# A minibinder on the helical face of a DUF6036 protein

The surface this binder covers is formed mainly by two helices of a DUF6036 domain-containing protein from Oscillochloris, with nonpolar side chains flanked by charged and polar ones. Every structure and binding effect described here is predicted by computation, not measured.

Target sequence: MVQALTRLGALAADQGHTLTLIVVGGAALVLRYQARLSTQDVDAFFVTPPERRETRAWATVVARELGLPADWLNDGAKGFMQGMSYGPLLLDAPGIKVYQISAEQLLAMKLSAWRSQQDIDDATTVLVDLVAQYRTKDDLWIAVAPYTTALKAQYAFEELWERLYGNSNDNFNHDS

Starting binder, 70 residues: SWRRIRRRFLRLLRPKAERLLDRLREEARRGSSAAAAFDFAGAERIIREARNDPEKLVDAAREIKSTLDQ

Predicted complex (target, then binder):
Amino acid sequence: MVQALTRLGALAADQGHTLTLIVVGGAALVLRYQARLSTQDVDAFFVTPPERRETRAWATVVARELGLPADWLNDGAKGFMQGMSYGPLLLDAPGIKVYQISAEQLLAMKLSAWRSQQDIDDATTVLVDLVAQYRTKDDLWIAVAPYTTALKAQYAFEELWERLYGNSNDNFNHDS
Amino acid sequence: SWRRIRRRFLRLLRPKAERLLDRLREEARRGSSAAAAFDFAGAERIIREARNDPEKLVDAAREIKSTLDQ
Repeated sequence: MVQALTRLGALAADQGHTLTLIVVGGAALVLRYQARLSTQDVDAFFVTPPERRETRAWATVVARELGLPADWLNDGAKGFMQGMSYGPLLLDAPGIKVYQISAEQLLAMKLSAWRSQQDIDDATTVLVDLVAQYRTKDDLWIAVAPYTTALKAQYAFEELWERLYGNSNDNFNHDS
Repeated sequence: SWRRIRRRFLRLLRPKAERLLDRLREEARRGSSAAAAFDFAGAERIIREARNDPEKLVDAAREIKSTLDQ
């Protein structure tokens, strides 16, 4: 992943360009949490410039050189994003800067999807980053809400919180 | 099941709380007054013993983080 992104940057620099990417989805979880999901796929938002077509052309060259799938770099998550956030800087190399999406926006995206056990597992992983930074559930939601308009995301957040942390009316601390 | 998800949450949070506590120990060695006054033994005990108590583990992590930020 880092090798592919570094080579992508070198191709852009050779043409006088600097790419800015924000890594989202499964790649963000791998990079942020050092989870060794065996993935060569990078979901990224291409900030600007150069144009998306130029970036894809360079990604195709990288795929050939490194033996990666032709679609190893994609922006398919872009349609599910609301707003844009810059989380930690992952890579700063010639021709490229790569940021991770913020933990707050990543959580918002998982809550907005909320389709599968994987979404719940991913939201739980991201929540681990966030619970120590916010004094209350409401403060955390205020930070997450700008990145989603889906009412179901708020319901999913409430369910996740109640199931993991506990509501005074329902003890989540179950036997075994 | 939600029991599995809670166990996953605790499994992920415990190492993070331990890393935060280690950082706070380092700050105490560097002369931070807030870090030096912190109850390390109490926090260690909570982190070690929180098998099914997410509230206690989260509260410990918050206290460590708050002290680091001082």

The binder meets the target with its helices 1 and 4. Each round mutates the parent sequence, meaning the best design so far. All mutations are in the binder, and residues numbered above 100 belong to the target.

## The edge near V128 and A132

Round 1 makes K65Q in helix 4, where the lysine rests against target A132. With K65Q included, the binder is predicted to track the parent closely, so the parent stays. Glutamine also rests on A132, suggesting that this contact needs no charge.

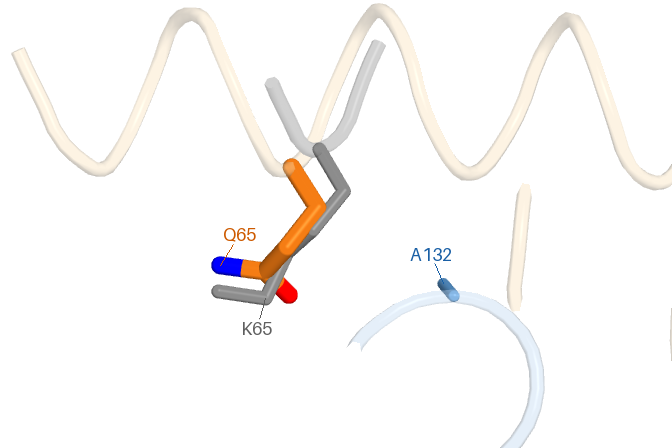
K65Q beside target A132, with the old side chain gray, the new one orange and target residues blue, as in all close-ups. Each close-up shows one of several predicted models, with close polar atoms joined by dashes; the text goes by what most predictions agree on, which may be fewer bonds.

Round 2 combines L12F and K16P in helix 1. L12 touches T125 and V128, while K16 touches V128 and forms a salt bridge with D129. When the pair is modeled, the complex is greatly destabilized, and no reliable binding mode emerges. Proline may break the helix, or phenylalanine may be too bulky.

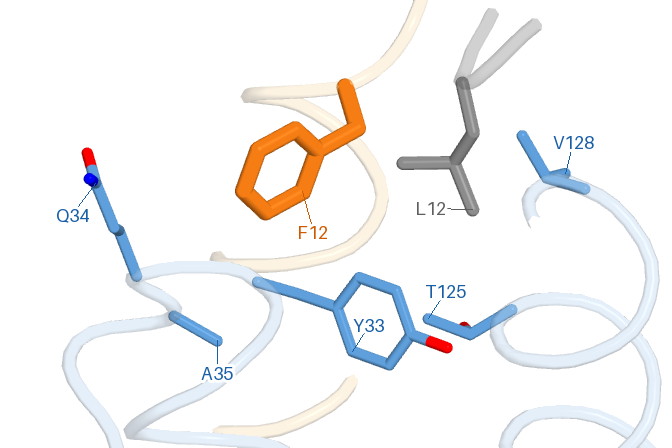
L12F, overlaid on the parent's pose, near target T125 and V128.

## Helix 1 opposite R163

Round 3 tests R6H, replacing an arginine that hydrogen-bonds to the backbone of target R163. R6H seems to diminish predicted affinity sharply. The binder finds no convincing placement, perhaps because histidine lacks arginine's reach.

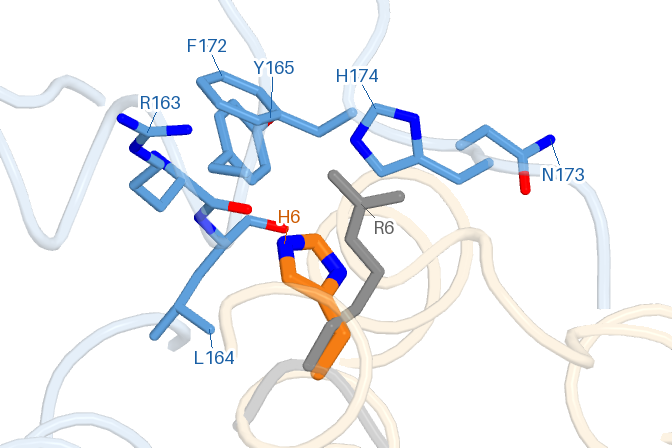
R6H, overlaid on the parent's pose, near target R163 and L164.

Round 4 replaces the same arginine through R6Y. If it is applied, binding is expected to fall steeply, and the placement is again uncertain. A larger ring apparently cannot stand in for a flexible, charged chain either.

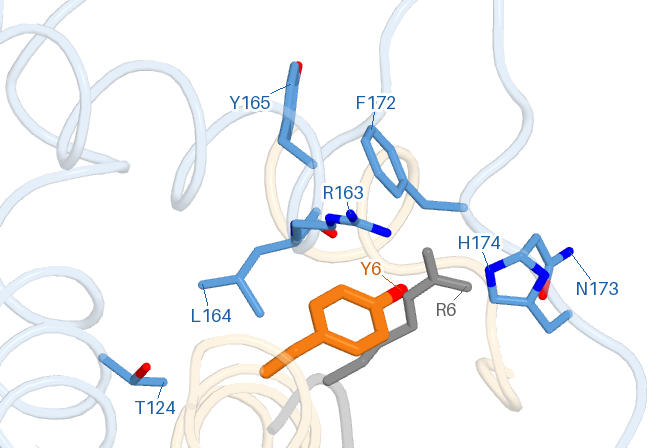
R6Y, overlaid on the parent's pose, near target R163 and L164.

Round 5 pairs R6I with R8N. Alongside R6's bond to R163, R8 lies against D121 and hydrogen-bonds to T125. With both included, the binder is predicted to underperform the parent badly, with no dependable pose. Both replacements are shorter and uncharged, and either could be responsible.

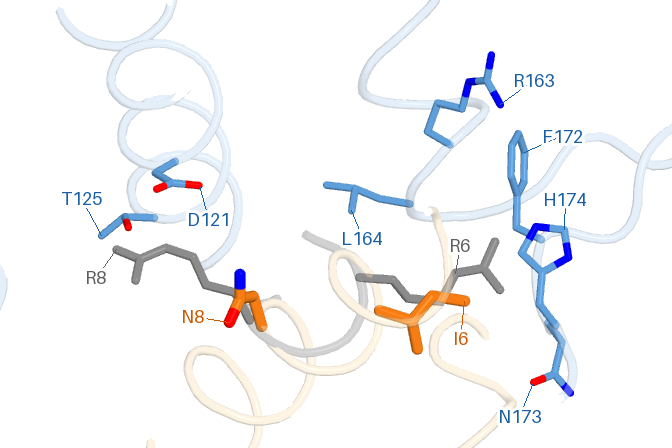
R6I and R8N, overlaid on the parent's pose, near target D121, T125 and R163.

## Along the target, from Q117 to R135

Round 6 brings K16Y and R62F. K16 contacts V128 and D129, while R62, in helix 4, touches A132 and hydrogen-bonds to the backbone of V131 and Y134. When these are modeled, the complex is essentially unaffected, and the parent stays. Y16 lies on V128, D129 and A132, and F62 on A132 and R135. Aromatic packing may offset the lost polar bonds.

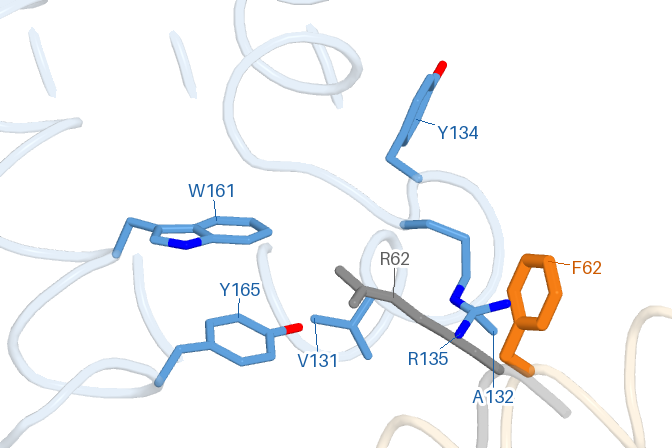
R62F beside target V131, A132, Y134 and R135.

Round 7 combines I5T with K65Q. I5, in helix 1, sits against I120 and T124, and K65 against A132. The pair seems to enhance predicted affinity, and both enter the parent sequence. T5 keeps the packing and adds a hydrogen bond to Q117, while Q65 stays on A132. Nearby, the binder's S1 backbone bonds to Q117 and its W2 reaches W114, though its F9 loses V131 and its L13 loses V128. Since K65Q alone is neutral, threonine probably supplies the gain, its methyl and hydroxyl suiting a partly polar site.

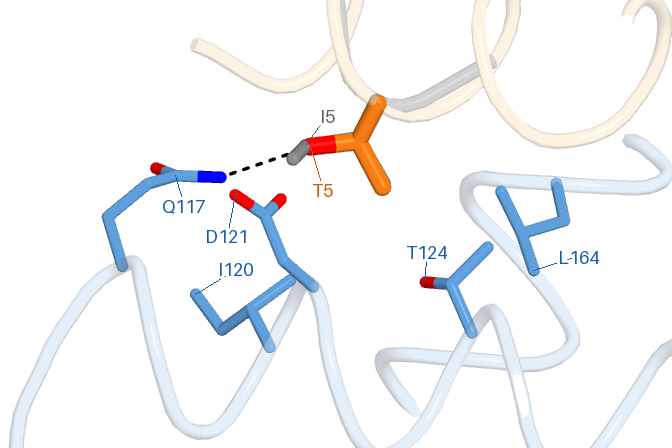
I5T beside target Q117, I120 and T124.

Round 8 applies R6S and R8W to the arginines facing R163 and T125, the latter held by a hydrogen bond. If both are made, computed binding drops heavily and no clear pose remains. Serine may be too short or tryptophan too bulky.

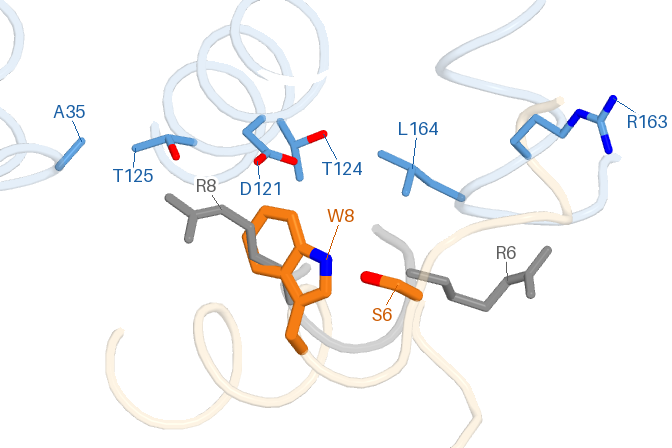
R6S and R8W, overlaid on the parent's pose, near target D121, T125 and R163.

Round 9 makes F9M and L12R in helix 1. F9 nestles among T124, L127, V128 and L164, and L12 covers T125 and V128. With these included, the binder is expected to fall far behind the parent, and it cannot be placed reliably. Removing a ring and adding a charge plausibly disrupts this largely nonpolar center, though the effects cannot be separated.

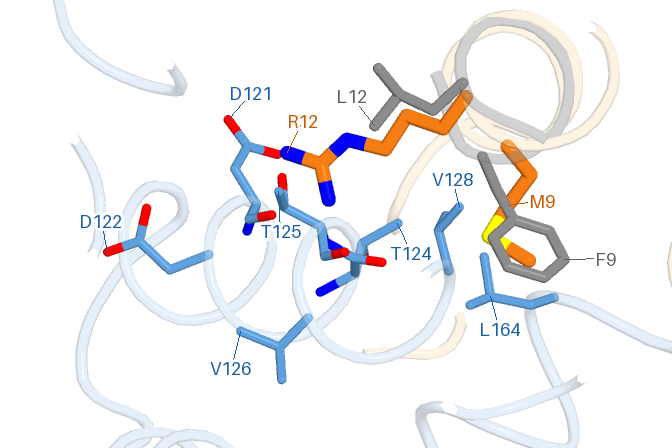
F9M and L12R, overlaid on the parent's pose, near target T124, V128 and L164.

## Around Y165 and across both binder helices

Round 10 introduces I46T and E55H. I46, in helix 3, has no lasting target contact, while E55, in helix 4, leans on Y165. When the pair is modeled, the complex is stabilized, and both are carried forward. H55 hydrogen-bonds to the backbone of Y165 and G166 and lies against Y165 and N167, while T46 makes no regular contact. Histidine can donate hydrogen bonds where glutamate normally cannot, making it the likelier contributor, although it is not tested alone.

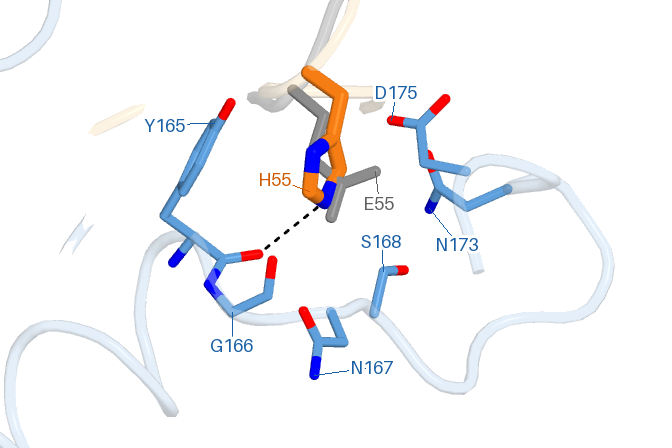
E55H beside target Y165, G166 and N167.

Round 11 tests P54Y in helix 4, where the proline now sits against Y165. P54Y seems to weaken predicted affinity severely, leaving no trustworthy pose. Compact proline may provide a close fit or a backbone shape that tyrosine cannot.

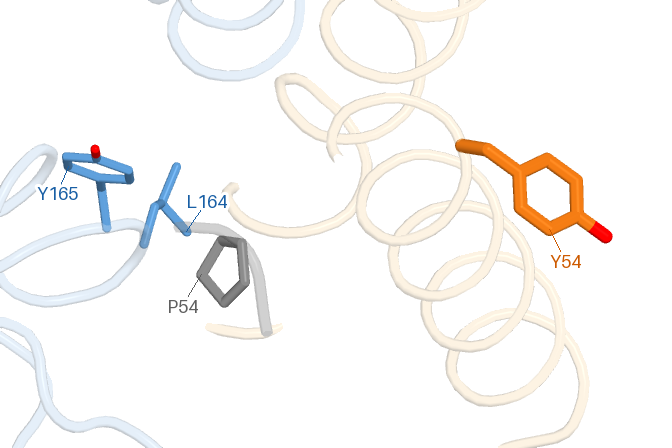
P54Y, overlaid on the parent's pose, near target L164 and Y165.

Round 12 combines R6L and H55K. R6 now lies against L164, and H55 bonds to the backbone of Y165 and G166. If both are applied, binding is predicted to go far down. L6 still touches L164 and K55 still touches Y165, but the histidine's hydrogen bonds vanish, as does the bond from binder R8 to the D121 backbone. New packing elsewhere, on T125, S168 and F172, apparently cannot compensate.

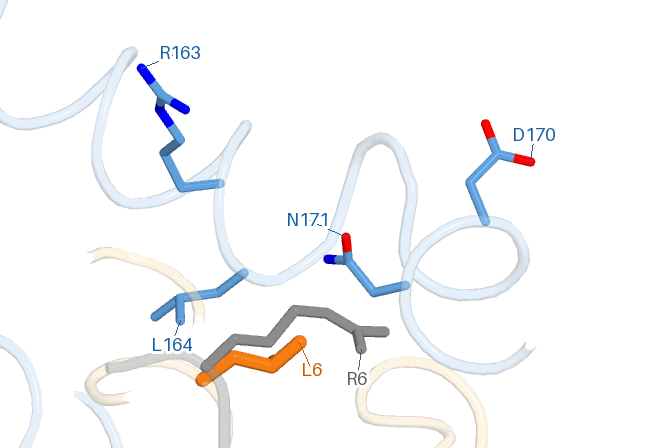
R6L beside target R163 and L164.

Round 13 makes R8Y and D59Y. R8 hydrogen-bonds to T125 and the D121 backbone, while D59, in helix 4, has no consistent target contact. With both included, the binder is predicted to trail the parent by a wide margin, without a settled pose. Losing arginine's bonds is a plausible cause, but D59Y could contribute.

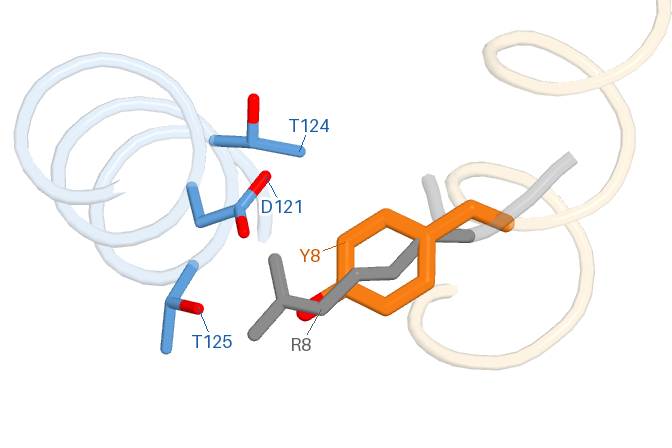
R8Y, overlaid on the parent's pose, near target D121 and T125.

Round 14 pairs V58E with A61L in helix 4. V58 contacts V131 and Y165, and A61 only grazes A132. When they are modeled, the complex is strongly destabilized. E58 keeps both contacts and hydrogen-bonds to Y165, L61 brushes V131 and A132, and binder R62 loses its packing on A132. These contacts do little to explain the drop, which might reflect crowding or a charge beside nonpolar V131.

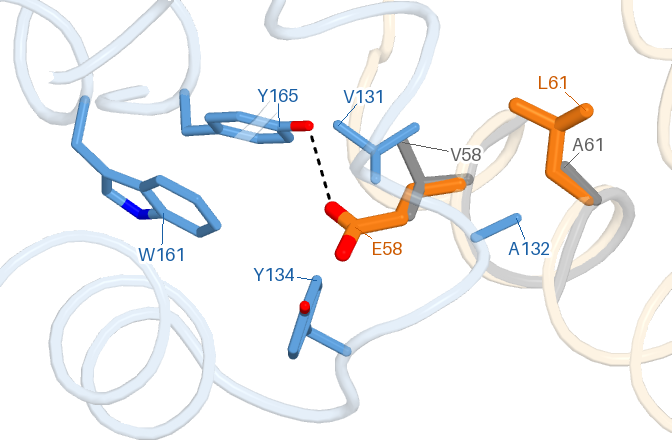
V58E and A61L beside target V131, A132 and Y165.

Round 15 tests R62I. The arginine bonds to the backbone of V131 and Y134 and rests on A132 and R135. R62I seems to reduce predicted affinity greatly, and the pose becomes uncertain. Phenylalanine is tolerated here alongside K16Y, so lost hydrogen bonds are probably not the whole reason. Short, branched isoleucine may fail to cover this surface.

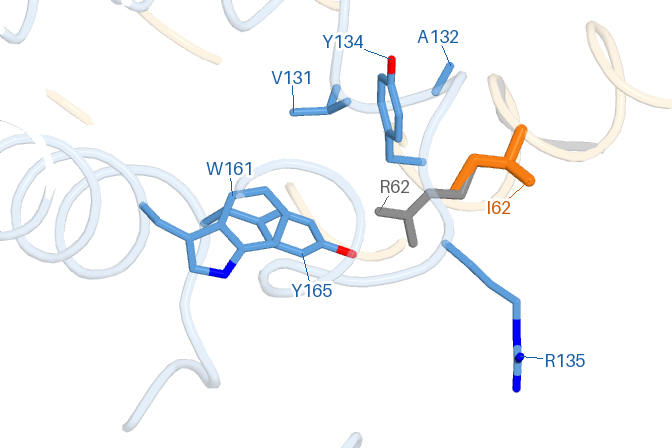
R62I, overlaid on the parent's pose, near target V131, A132, Y134 and R135.

Round 16 combines L12Q and P54V, whose original residues touch V128 and Y165 respectively. If both are applied, expected binding plunges and no credible placement appears. Glutamine may suit nonpolar V128 poorly, or proline's shape may again be missed.

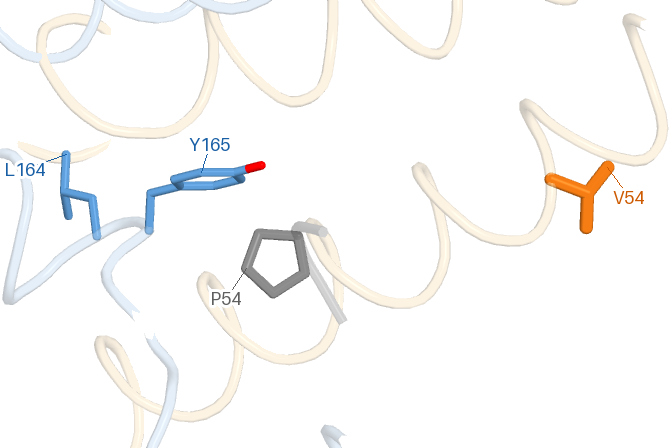
P54V, overlaid on the parent's pose, near target L164 and Y165.

Round 17 makes V58S, replacing the valine against V131 and Y165. With V58S included, the binder is predicted to outbind the parent, and the mutation is kept. S58 gives up V131 but touches and hydrogen-bonds to Y165, and binder F9 now reaches Y165 too. Glutamate also makes that bond, so serine's advantage may lie in being small and neutral as well.

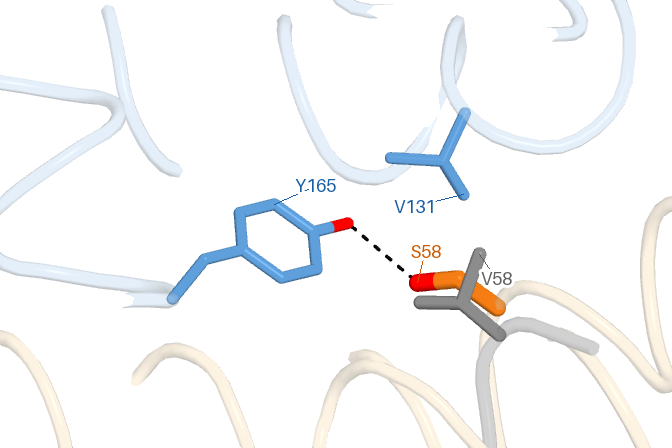
V58S beside target V131 and Y165.

## What the target wants

The best design carries I5T, I46T, E55H, V58S and K65Q. Its predicted binding is far better than the starting binder's, and its interface is modeled with confidence.

Final sequence: SWRRTRRRFLRLLRPKAERLLDRLREEARRGSSAAAAFDFAGAERTIREARNDPHKLSDAAREIQSTLDQ

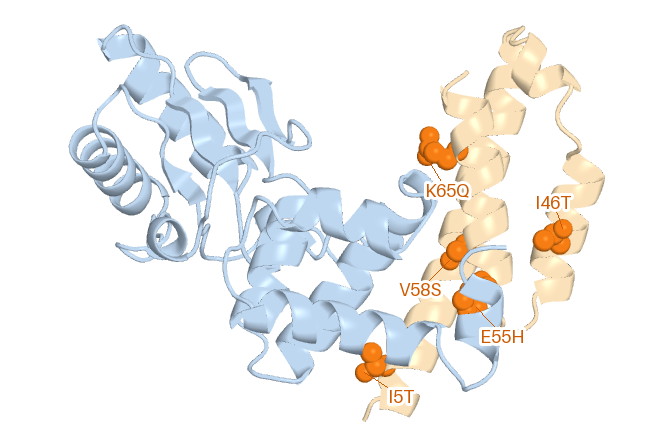
The final complex, with the target pale blue, the binder pale orange and side chains that differ from the start as orange spheres.

In helix 1, the predictions favor a nonpolar center, with binder F9 and L12 over target V128, bordered by polar contacts: T5 to Q117, R6 to the backbone near R163 and L164, and R8 to D121 and T125. The evidence for positions 8, 9 and 12 comes only from paired mutations. Binder W2 on the patch around I120 and R4's salt bridge to D121 persist, but are untested.

In helix 4, they favor surrounding target Y165 with compact P54, a hydrogen-bonding H55 and a small, neutral S58. Position 62 appears to need a long or flat side chain over A132 and R135, while position 65 accepts lysine or glutamine.

The predictions argue most directly against rings in place of R6, tyrosine at 54 and isoleucine at 62. Less certainly, they discourage proline within helix 1, charge in the nonpolar center and extra bulk at 58 and 61.